# Mutating an antibody Fv against a thioredoxin-like protein

The target was a bacterial thioredoxin-like fold domain-containing protein.

Target sequence: MKIEVLGPGCPKCHDTFGKVRQVLDEVKLEAELVKITDVFEIIDKGISITPALIVEGEVKFQGRVPSIADIRNLLLEAKG

Starting Fv, numbered sequentially along each chain: VH: QVQLVQSGAEVKKPGASVKVSCKASGYTFTDYGMHWVRQAPGQRLEWMGDITSSNYPTGYNQKFKGRVTITRDTSASTAYMELSSLRSEDTAVYYCARGYDGTLDSWGQGTLVTVSS VL: DIVMTQSPLSLPVTPGEPASISCRSRQSLVHRLGFTFFAWYLQKPGQSPQLLIYKVSDRASGVPDRFSGSGSGTDFTLKISRVEAEDVGVYYCFQILRGTSTFGGGTKLEIK

Folding the sequences together gives this model.
């Protein structure tokens, strides 16, 4: 499973990345966690508002910091 | 606190190469790109090129075609700019600058490179 | 390469008076999804450049509100509502695109 957290290194983007890492540890899910911070790479992925989360190539959200519960539900559904 | 500390001044002869280092601290080095900019005495700022947070250059200024190489060592939090086949007109102050959200938000102190015969 | 032309090249100003600096690009700087990565820098005498304005109109941290940026497409303006002695230096506009970033030629602001 590949998880991409997108955003320039702003506080909201750091918060989102930290929450995703926390939930991955909590649910014991093995994933490739990638942080994308280059603004042109973010635009190339069609993301216009950061922070954003992409799981297995699908944009799950953009433009807000998700809650721990939102991330947990997303990752558990992706797990299977 | 973001700091970019560059290597010291250098004196070179025409035809030589120079490699300037830029040691970063106070932030997660791998989350940001690095740009190199130079300024000849009394002249404007010139963008030379970059290296992204994903460890690749997006391009180099065509003025320097084939003479500039930008790299970084993420384990040392250090970026490098190497300029080869030096000419007297390459005498300038060379700056590194952190790339953030489409801008250059933090700058090094500059490194004077003097090319003279 | 995207040529950027600043005017004026030299700008003598009486303290307390407004100043305006123009930057024009040969082509539109609007990127995909509507982004414009355009910035203004100040280089004070003997110092490294410092960021003033980014994304056309956003002030960098610590930049006084007497500095404002505006513009779109090919025409951009930096305004200083009341010039102070500490504003002396050379102002540069800058655009950043993947592989084609350029600076303007600079505008030297002086107290007269």
């Amino acid at each position: 499973m590949k998880i991409e957290v997108l955003g320039p290194g702003c506080p909201k983007c750091h918060d989102t990345f930290g929450k995703v890492r926390q939930v991955l540890d909590e649910v014991k899910l093995e994933a490739e966690l990638v942080k994308i911070t280059d603004v042109f790479e973010i635009i190339d992925k069609g993301i216009s508002i950061t922070p954003a989360l992409i799981v297995e190539g699908e944009v799950k959200f953009q433009g807000r910091v998700p809650s721990i519960a939102d991330i947990r539900n997303l990752l558990l559904e992706a797990k299977g | 606190q973001v700091q970019l500390v560059q290597s010291g001044a250098e004196v070179k002869k025409p035809g030589a190469s120079v490699k300037v280092s830029c040691k970063a601290s106070g932030y997660t080095f791998t989350d940001y790109g690095m740009h190199w900019v130079r300024q000849a005495p009394g002249q404007r700022l010139e963008w030379m090129g970059d290296i992204t947070s994903s460890n690749y250059p997006t391009g180099y200024n065509q003025k320097f075609k084939g003479r500039v190489t930008i790299t970084r060592d993420t384990s040392a939090s250090t970026a490098y700019m190497e300029l080869s086949s030096l000419r007297s007109e390459d005498t300038a102050v060379y700056y590194c600058a952190r790339g953030y959200d489409g801008t250059l938000d933090s700058w090094g102190q500059g490194t004077l490179v003097t090319v003279s015969s | 390469d995207i040529v950027m032309t600043q005017s004026p090249l030299s700008l003598p100003v009486t303290p307390g008076e407004p100043a305006s600096i123009s930057c024009r690009s040969r082509q539109s700087l609007v990127h995909r999804l509507g982004f414009t990565f355009f910035a203004w820098y100040l280089q004070k005498p003997g110092q490294s450049p410092q960021l003033l304005i980014y994304k056309v109109s956003d002030r960098a941290s610590g930049v006084p509100d007497r500095f404002s940026g505006s513009g779109s497409g090919t025409d951009f303006t930096l305004k200083i509502s009341r010039v102070e002695a500490e504003d002396v230096g050379v102002y540069y506009c800058f655009q950043i695109l993947r592989g084609t970033s350029t600076f303007g030629g600079g505008t030297k602001l002086e107290i007269k």

All structures and effects on binding described here came from computation, with no measurement behind them.

## VL CDR3 and VH CDR2

The first mutant changed VL isoleucine 96 to histidine and VL leucine 97 to glycine. By the model, it was far less likely to bind than the starting design, which remained the running best. Both original CDR3 residues had only grazed the target's Phe40, on a helix. The mutant could not be placed reliably on the target, and such faint contacts did not explain so large a loss.

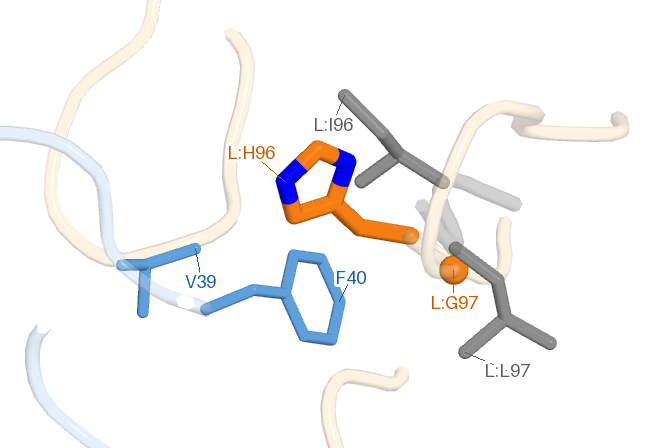
VL isoleucine 96 to histidine and leucine 97 to glycine, with old side chains gray, new ones orange, and the target's Val39 and Phe40 blue. In every panel, a dashed line is a polar contact in that particular model; the text counts only contacts that most of the models share.

VH serine 54 to aspartate, VL phenylalanine 38 to leucine and VL leucine 97 to glycine together greatly reduced predicted binding. VH Ser54, in CDR2, had hydrogen-bonded to the target's Glu41, whereas VL Phe38 had no consistent target contact. Aspartate would set one negative charge beside another, a plausible cost, but there was no dependable structure in which to check it.

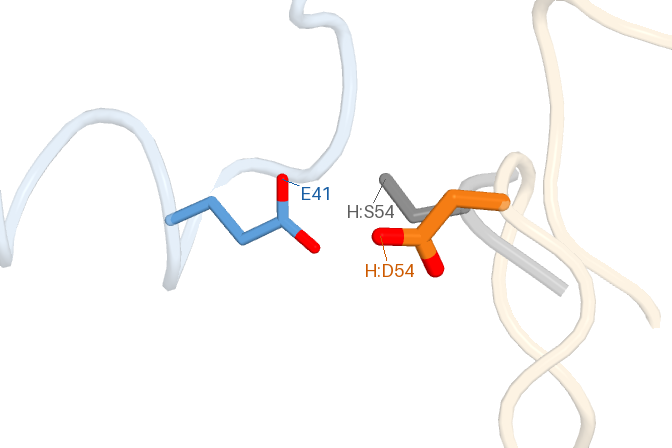
VH serine 54 to aspartate, overlaid on the earlier pose beside the target's Glu41.

Changing VH threonine 52 to leucine, VH aspartate 101 to leucine and VL phenylalanine 35 to asparagine made binding much less likely in the model. VH Thr52 had rested against the target's Asp38, VH Asp101 against its Pro8, and VL Phe35 against its Ile43 and Ser48. The new arrangement was uncertain. A greasy leucine may have suited the acidic Asp38 poorly, although any of the three mutations could have been responsible.

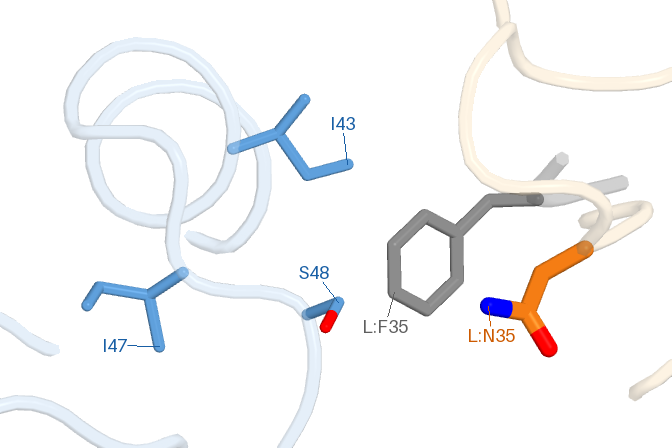
VL phenylalanine 35 to asparagine, overlaid on the earlier pose near the target's Ile43, Ile47 and Ser48.

The next mutant combined VH tyrosine 56 to alanine, VH aspartate 101 to glutamine and VL leucine 97 to tyrosine. Predicted binding fell sharply, and no trustworthy complex emerged. VH Tyr56 had both leaned on the target's Glu41 and hydrogen-bonded to it. Alanine has neither ring nor hydroxyl, so that support was probably lost, while the bulkier tyrosine at VL 97 may have been hard to accommodate near the target's Phe40.

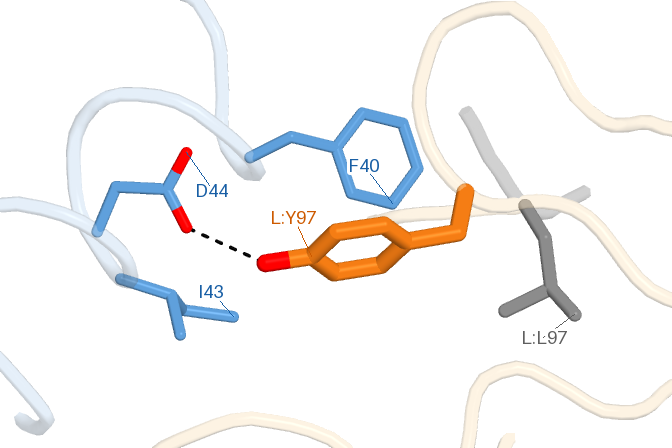
VL leucine 97 to tyrosine, with the target's Phe40, Ile43 and Asp44.

## The target's charged residues and helical face

With VH aspartate 31 to glutamate, VH tyrosine 100 to arginine and VL phenylalanine 37 to serine, predicted binding was again greatly reduced. VH Asp31, in CDR1, had formed a salt bridge with Lys35 on a target strand, and VH Tyr100, in CDR3, had touched the target's Pro8. VL Phe37 had covered the target's Val39, Phe40 and Ile43. Glutamate keeps the charge, but serine cannot replace a ring on a hydrophobic patch, making it a reasonable suspect, though the mutant's position was unresolved.

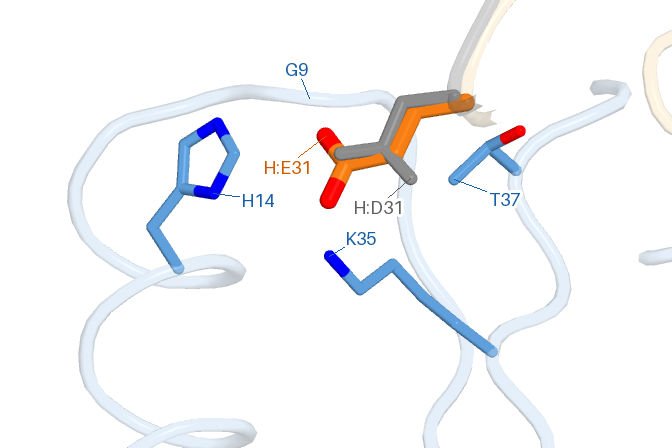
VH aspartate 31 to glutamate, overlaid on the earlier pose near the target's Lys35 and Thr37.

Pairing VH serine 54 to aspartate with VH aspartate 101 to threonine left the Fv far less likely to bind, by the model. The old residues had met the target's Glu41 and Pro8, respectively; the new contacts could not be determined. This second loss with VH Asp54 fitted repulsion from Glu41, although neither mutant tested that mutation alone.

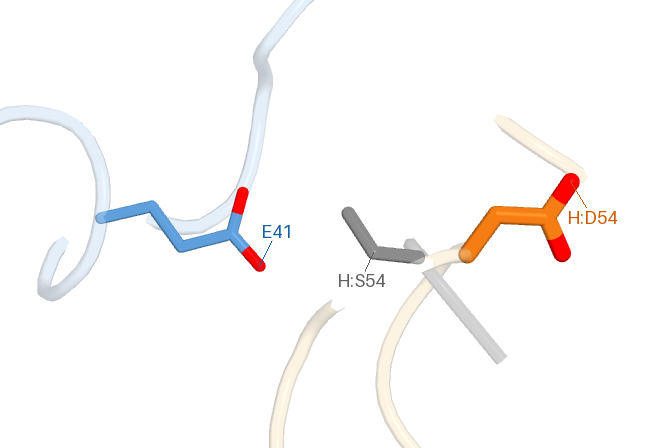
VH serine 54 to aspartate and the target's Glu41, superimposed using the earlier pose.

In VL CDR1, leucine 33 to isoleucine and phenylalanine 35 to proline strongly reduced predicted binding. Both original residues had lain against the target's Ile43 and Ser48, with VL Leu33 also reaching its Gly46. Isoleucine branches close to the backbone, and proline restricts it, so the pair may have reshaped the loop. The prediction was too uncertain to show this.

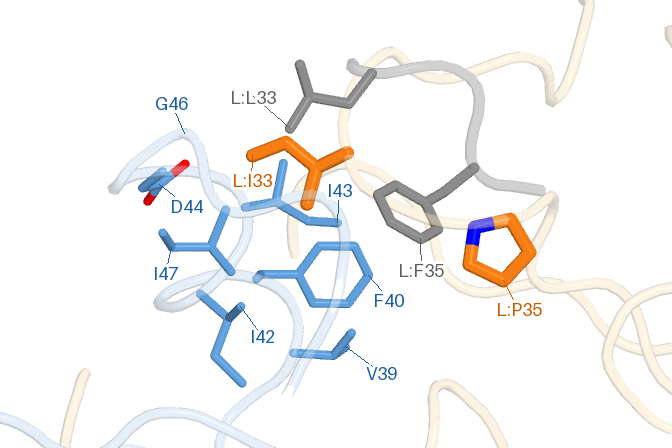
VL leucine 33 to isoleucine and phenylalanine 35 to proline, overlaid on the earlier pose near the target's Ile43, Gly46 and Ile47.

VH serine 53 to asparagine, VH tyrosine 100 to phenylalanine and VL arginine 98 to methionine came next. The model found binding far less likely and offered no reliable complex. VH Ser53 had hydrogen-bonded to the target's Thr37. VL Arg98 had lain along the target's Phe40 while forming salt bridges with its Asp38 and Asp44. Methionine offers a long, flexible side chain but no charge, so losing those bridges may have contributed.

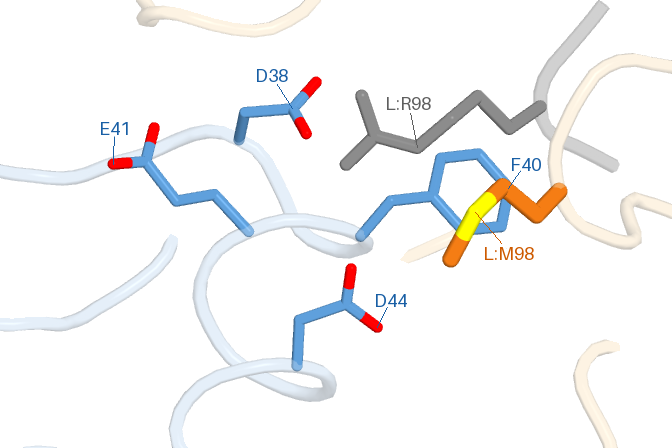
VL arginine 98 to methionine, among the target's Asp38, Phe40, Glu41 and Asp44.

A mutant carrying VH aspartate 31 to tyrosine, VL arginine 32 to leucine and VL phenylalanine 37 to isoleucine showed a large drop in predicted binding. Both VL residues had contacted the target's Ile43, and their replacements could not be located with confidence. Tyrosine could not preserve the salt bridge to the target's Lys35, and isoleucine, although hydrophobic, might have covered the helix less well than a flat ring.

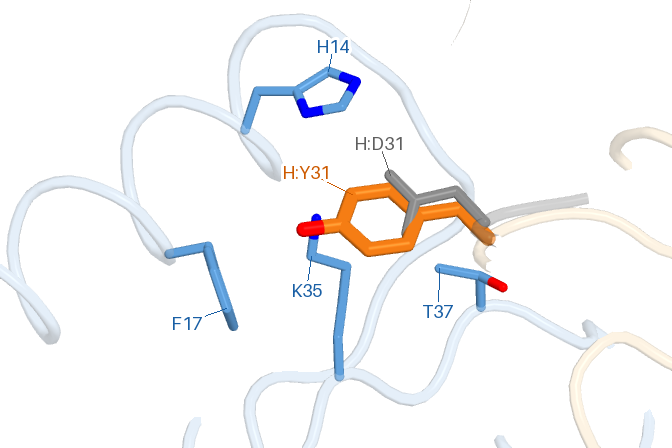
VH aspartate 31 to tyrosine, overlaid on the earlier pose near the target's His14, Phe17, Lys35 and Thr37.

VH threonine 52 to valine with VH glycine 102 to serine also reduced predicted binding greatly, leaving the binding geometry unclear. Valine resembles threonine in shape but would remove a hydroxyl beside the target's Asp38. VH Gly102 had just brushed the target's Val39, and adding a side chain might have crowded that spot or restricted CDR3.

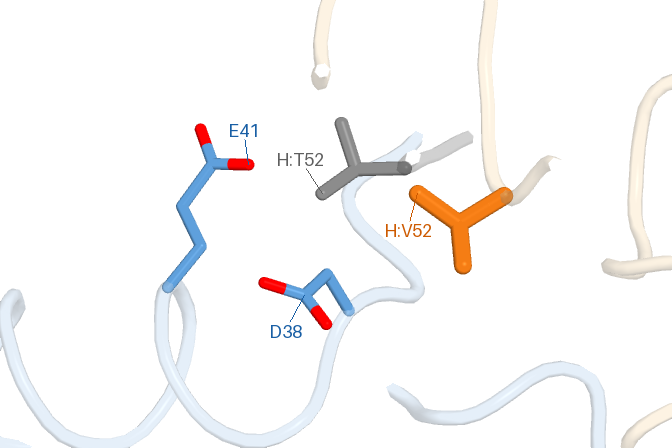
VH threonine 52 to valine, beside the target's Asp38 and Glu41.

When VL isoleucine 96 to histidine was combined with VL leucine 97 to phenylalanine, binding became much less likely, by the model. Two rings replaced aliphatic side chains at the fringe of the target's Phe40. Rings can pack well together, but no credible complex was obtained, and the slight original contacts left the loss unexplained.

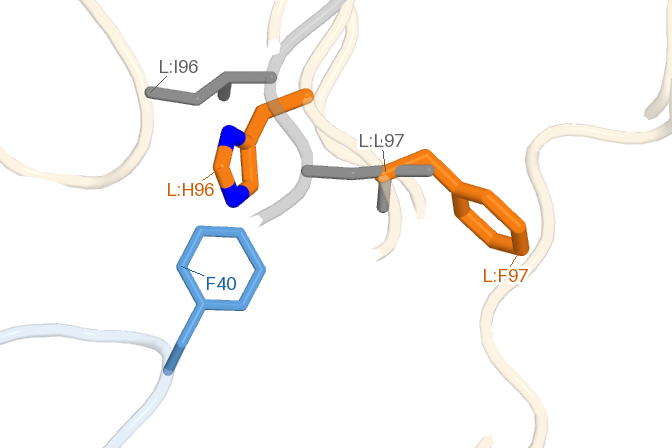
VL isoleucine 96 to histidine and leucine 97 to phenylalanine, overlaid on the earlier pose beside the target's Phe40.

## The CDR1 and CDR3 loops of both chains

In VH CDR1, aspartate 31 to tyrosine and tyrosine 32 to phenylalanine sharply reduced predicted binding. VH Asp31 had paired with the target's Lys35, and VH Tyr32 had hydrogen-bonded to the backbone of its Gly9. The mutations removed a carboxylate and a hydroxyl, probably sacrificing both interactions, although the mutant's placement was too doubtful to confirm it.

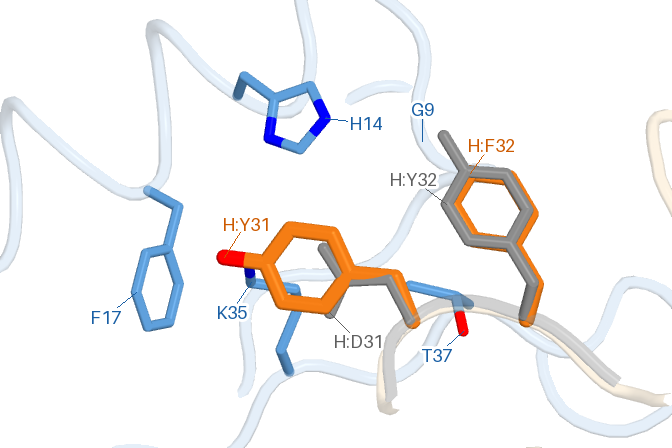
VH aspartate 31 to tyrosine and tyrosine 32 to phenylalanine, overlaid on the earlier pose near the target's Gly9, Lys35 and Thr37.

The next mutant combined VH glycine 99 to glutamate, VL leucine 97 to glycine and VL glycine 99 to serine. Predicted binding was greatly improved, and all three CDR3 mutations were carried forward in the new running best.

The contacts did not readily explain the gain. VH Gly99 had lacked a steady partner, and its replacement sat near the target's Asp38, normally an unfavorable meeting of like charges. VL Gly97 still only grazed the target's Phe40, and VL Ser99 made no lasting contact. Elsewhere, VL Arg32 gained a hydrogen bond to the backbone of the target's Asp44, while VH Asp31 and VL His31 lost their packing against its Thr37 and Ile43, respectively. An indirect effect on loop shape was possible, but no single mutation could be credited.

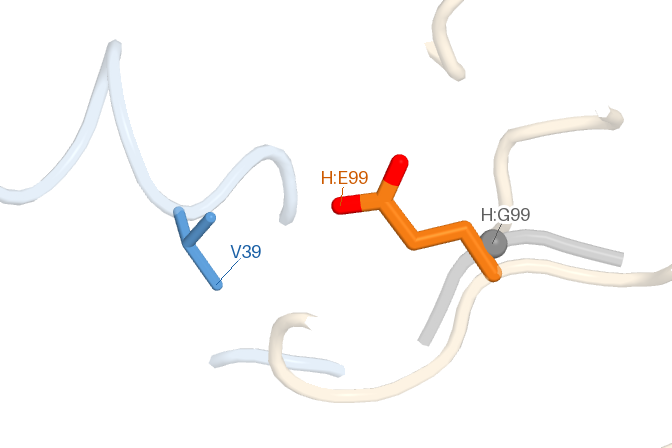
VH glycine 99 to glutamate, with the target's Val39.

On this background, VH tyrosine 100 to glutamine and VL leucine 33 to asparagine reduced predicted binding, and neither was kept. In the running best, VH Tyr100 had spread across the target's Pro8, Gly9 and Cys10, and VL Leu33 across its Gly46, Ile47 and Ser48. The glutamine instead hydrogen-bonded to the target backbone at Pro8, and the asparagine did so at Ile47 while still touching Ser48. VL Arg32 also lost its bond to the target's Asp44. The new hydrogen bonds apparently did not repay the lost packing, perhaps because polar groups must give up water to form them.

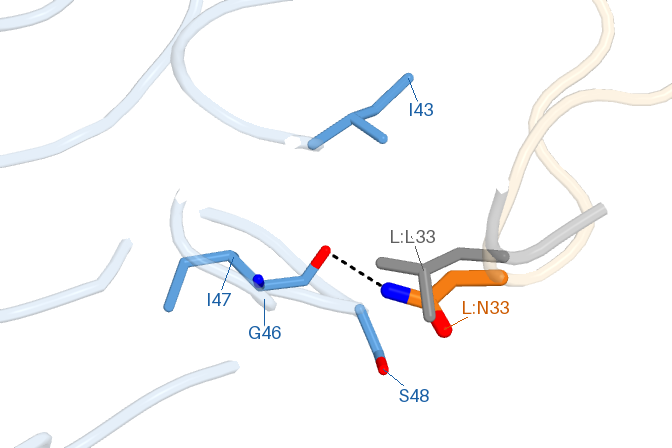
VL leucine 33 to asparagine, beside the target's Ile43, Gly46, Ile47 and Ser48.

VH glycine 102 to glutamate, VL leucine 33 to alanine and VL phenylalanine 35 to leucine made the Fv far less likely to bind than the running best, by the model. No convincing complex was found. Both VL mutations shrank side chains that had covered the target between Ile43 and Ser48, while glutamate brought bulk and charge to a position beside its nonpolar Val39. Either effect could have mattered.

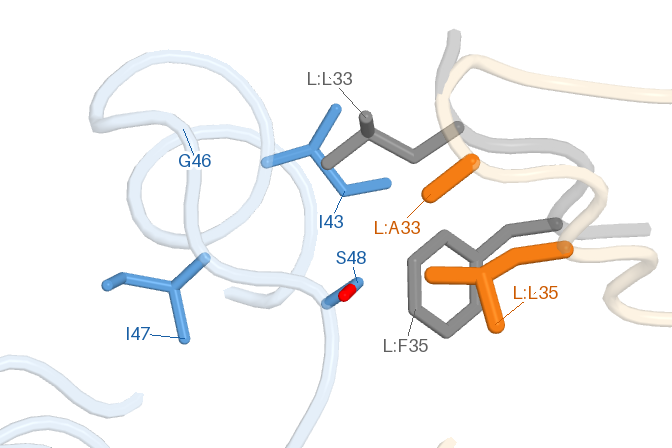
VL leucine 33 to alanine and phenylalanine 35 to leucine, with the target's Ile43, Gly46, Ile47 and Ser48.

VL phenylalanine 35 to glutamine with VL isoleucine 96 to histidine improved predicted binding, and this mutant became the running best. VL Gln35 kept the contact with the target's Ile43 but gave up Ser48. VL His96 settled against the target's Phe40, which isoleucine had only skimmed. VL Leu33 regained contact with the target's Ile43, while VL Arg32 lost its packing there and its backbone bond to Asp44.

Closer ring packing could explain the gain, though the two mutations were not separated. VL His96 and Gly97, the very pair that had fared so poorly in the first mutant, were now present together, suggesting that their value depended on the residues around them.

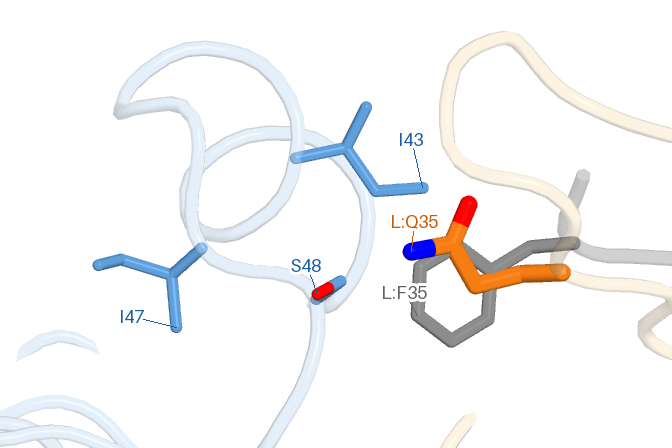
VL phenylalanine 35 to glutamine, near the target's Ile43, Ile47 and Ser48.

## The VH loops around the target's Thr37

Three VH mutations, aspartate 31 to glycine, serine 53 to threonine and glycine 102 to serine, greatly reduced predicted binding. VH Gly31 kept its backbone hydrogen bond to the target's Thr37 but lost the salt bridge and packing with Lys35. VH Thr53 merely brushed Thr37, where serine had made a hydrogen bond. Nearby, VH Tyr32, Thr52 and Ser54 lost their respective interactions with the target's Gly9, Asp38 and Glu41. VH Ser102 now pressed against the target's Val39, and VH Tyr100 gained a hydrogen bond to the backbone of its Cys10, but these gains seemed too small to offset the disrupted polar network.

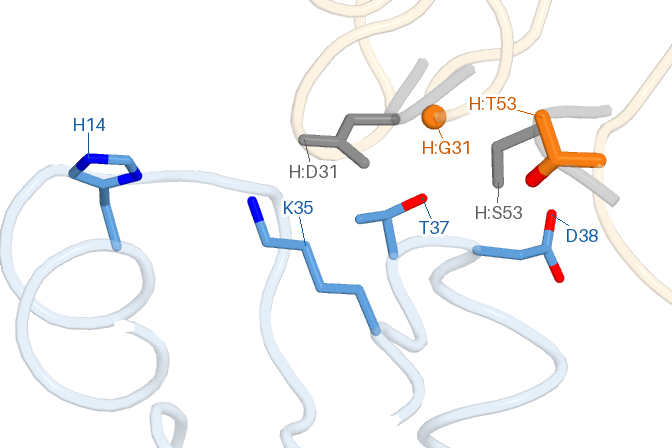
VH aspartate 31 to glycine and serine 53 to threonine, near the target's Lys35, Thr37 and Asp38.

## The whole interface

The best design carried VH Glu99 and VL Gln35, His96, Gly97 and Ser99. By the model, it was far more likely to bind than the starting Fv, and its interface was predicted with confidence.

Its sequence: VH: QVQLVQSGAEVKKPGASVKVSCKASGYTFTDYGMHWVRQAPGQRLEWMGDITSSNYPTGYNQKFKGRVTITRDTSASTAYMELSSLRSEDTAVYYCAREYDGTLDSWGQGTLVTVSS VL: DIVMTQSPLSLPVTPGEPASISCRSRQSLVHRLGQTFFAWYLQKPGQSPQLLIYKVSDRASGVPDRFSGSGSGTDFTLKISRVEAEDVGVYYCFQHGRSTSTFGGGTKLEIK

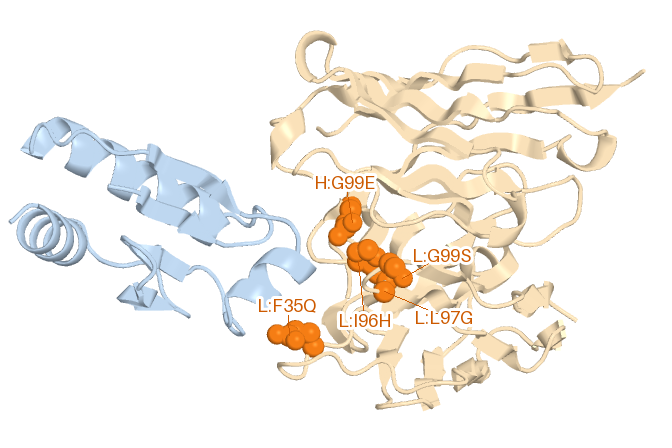
The final complex, with the target pale blue, the binder pale orange and side chains that differ from the start as orange spheres.

The predictions favored a binder that covered the target's helical Val39, Phe40 and Ile43 with rings and nonpolar side chains: phenylalanine at VL 37, histidines at VL 31 and 96, and leucine at VL 33, which also reached the adjoining loop. VL 35 did not have to be aromatic, since glutamine served alongside VL His96. Arginine at VL 98 suited both the target's Phe40 and its acidic Asp44.

In VH, they favored aspartate at 31 opposite the target's Lys35, tyrosines at 32 and 100 along its Pro8 to Cys10 loop, and hydroxyl-bearing residues at 52, 53, 54 and 56 facing its Thr37, Asp38 and Glu41.

They argued against giving up the salt bridges, placing an acid at VH 54, enlarging VH Gly102, or trading the broad packing of VH Tyr100 and VL Leu33 for single hydrogen bonds. Because every mutant carried several mutations, these preferences remained inferences, and the favored CDR3 mutations were supported only in combination.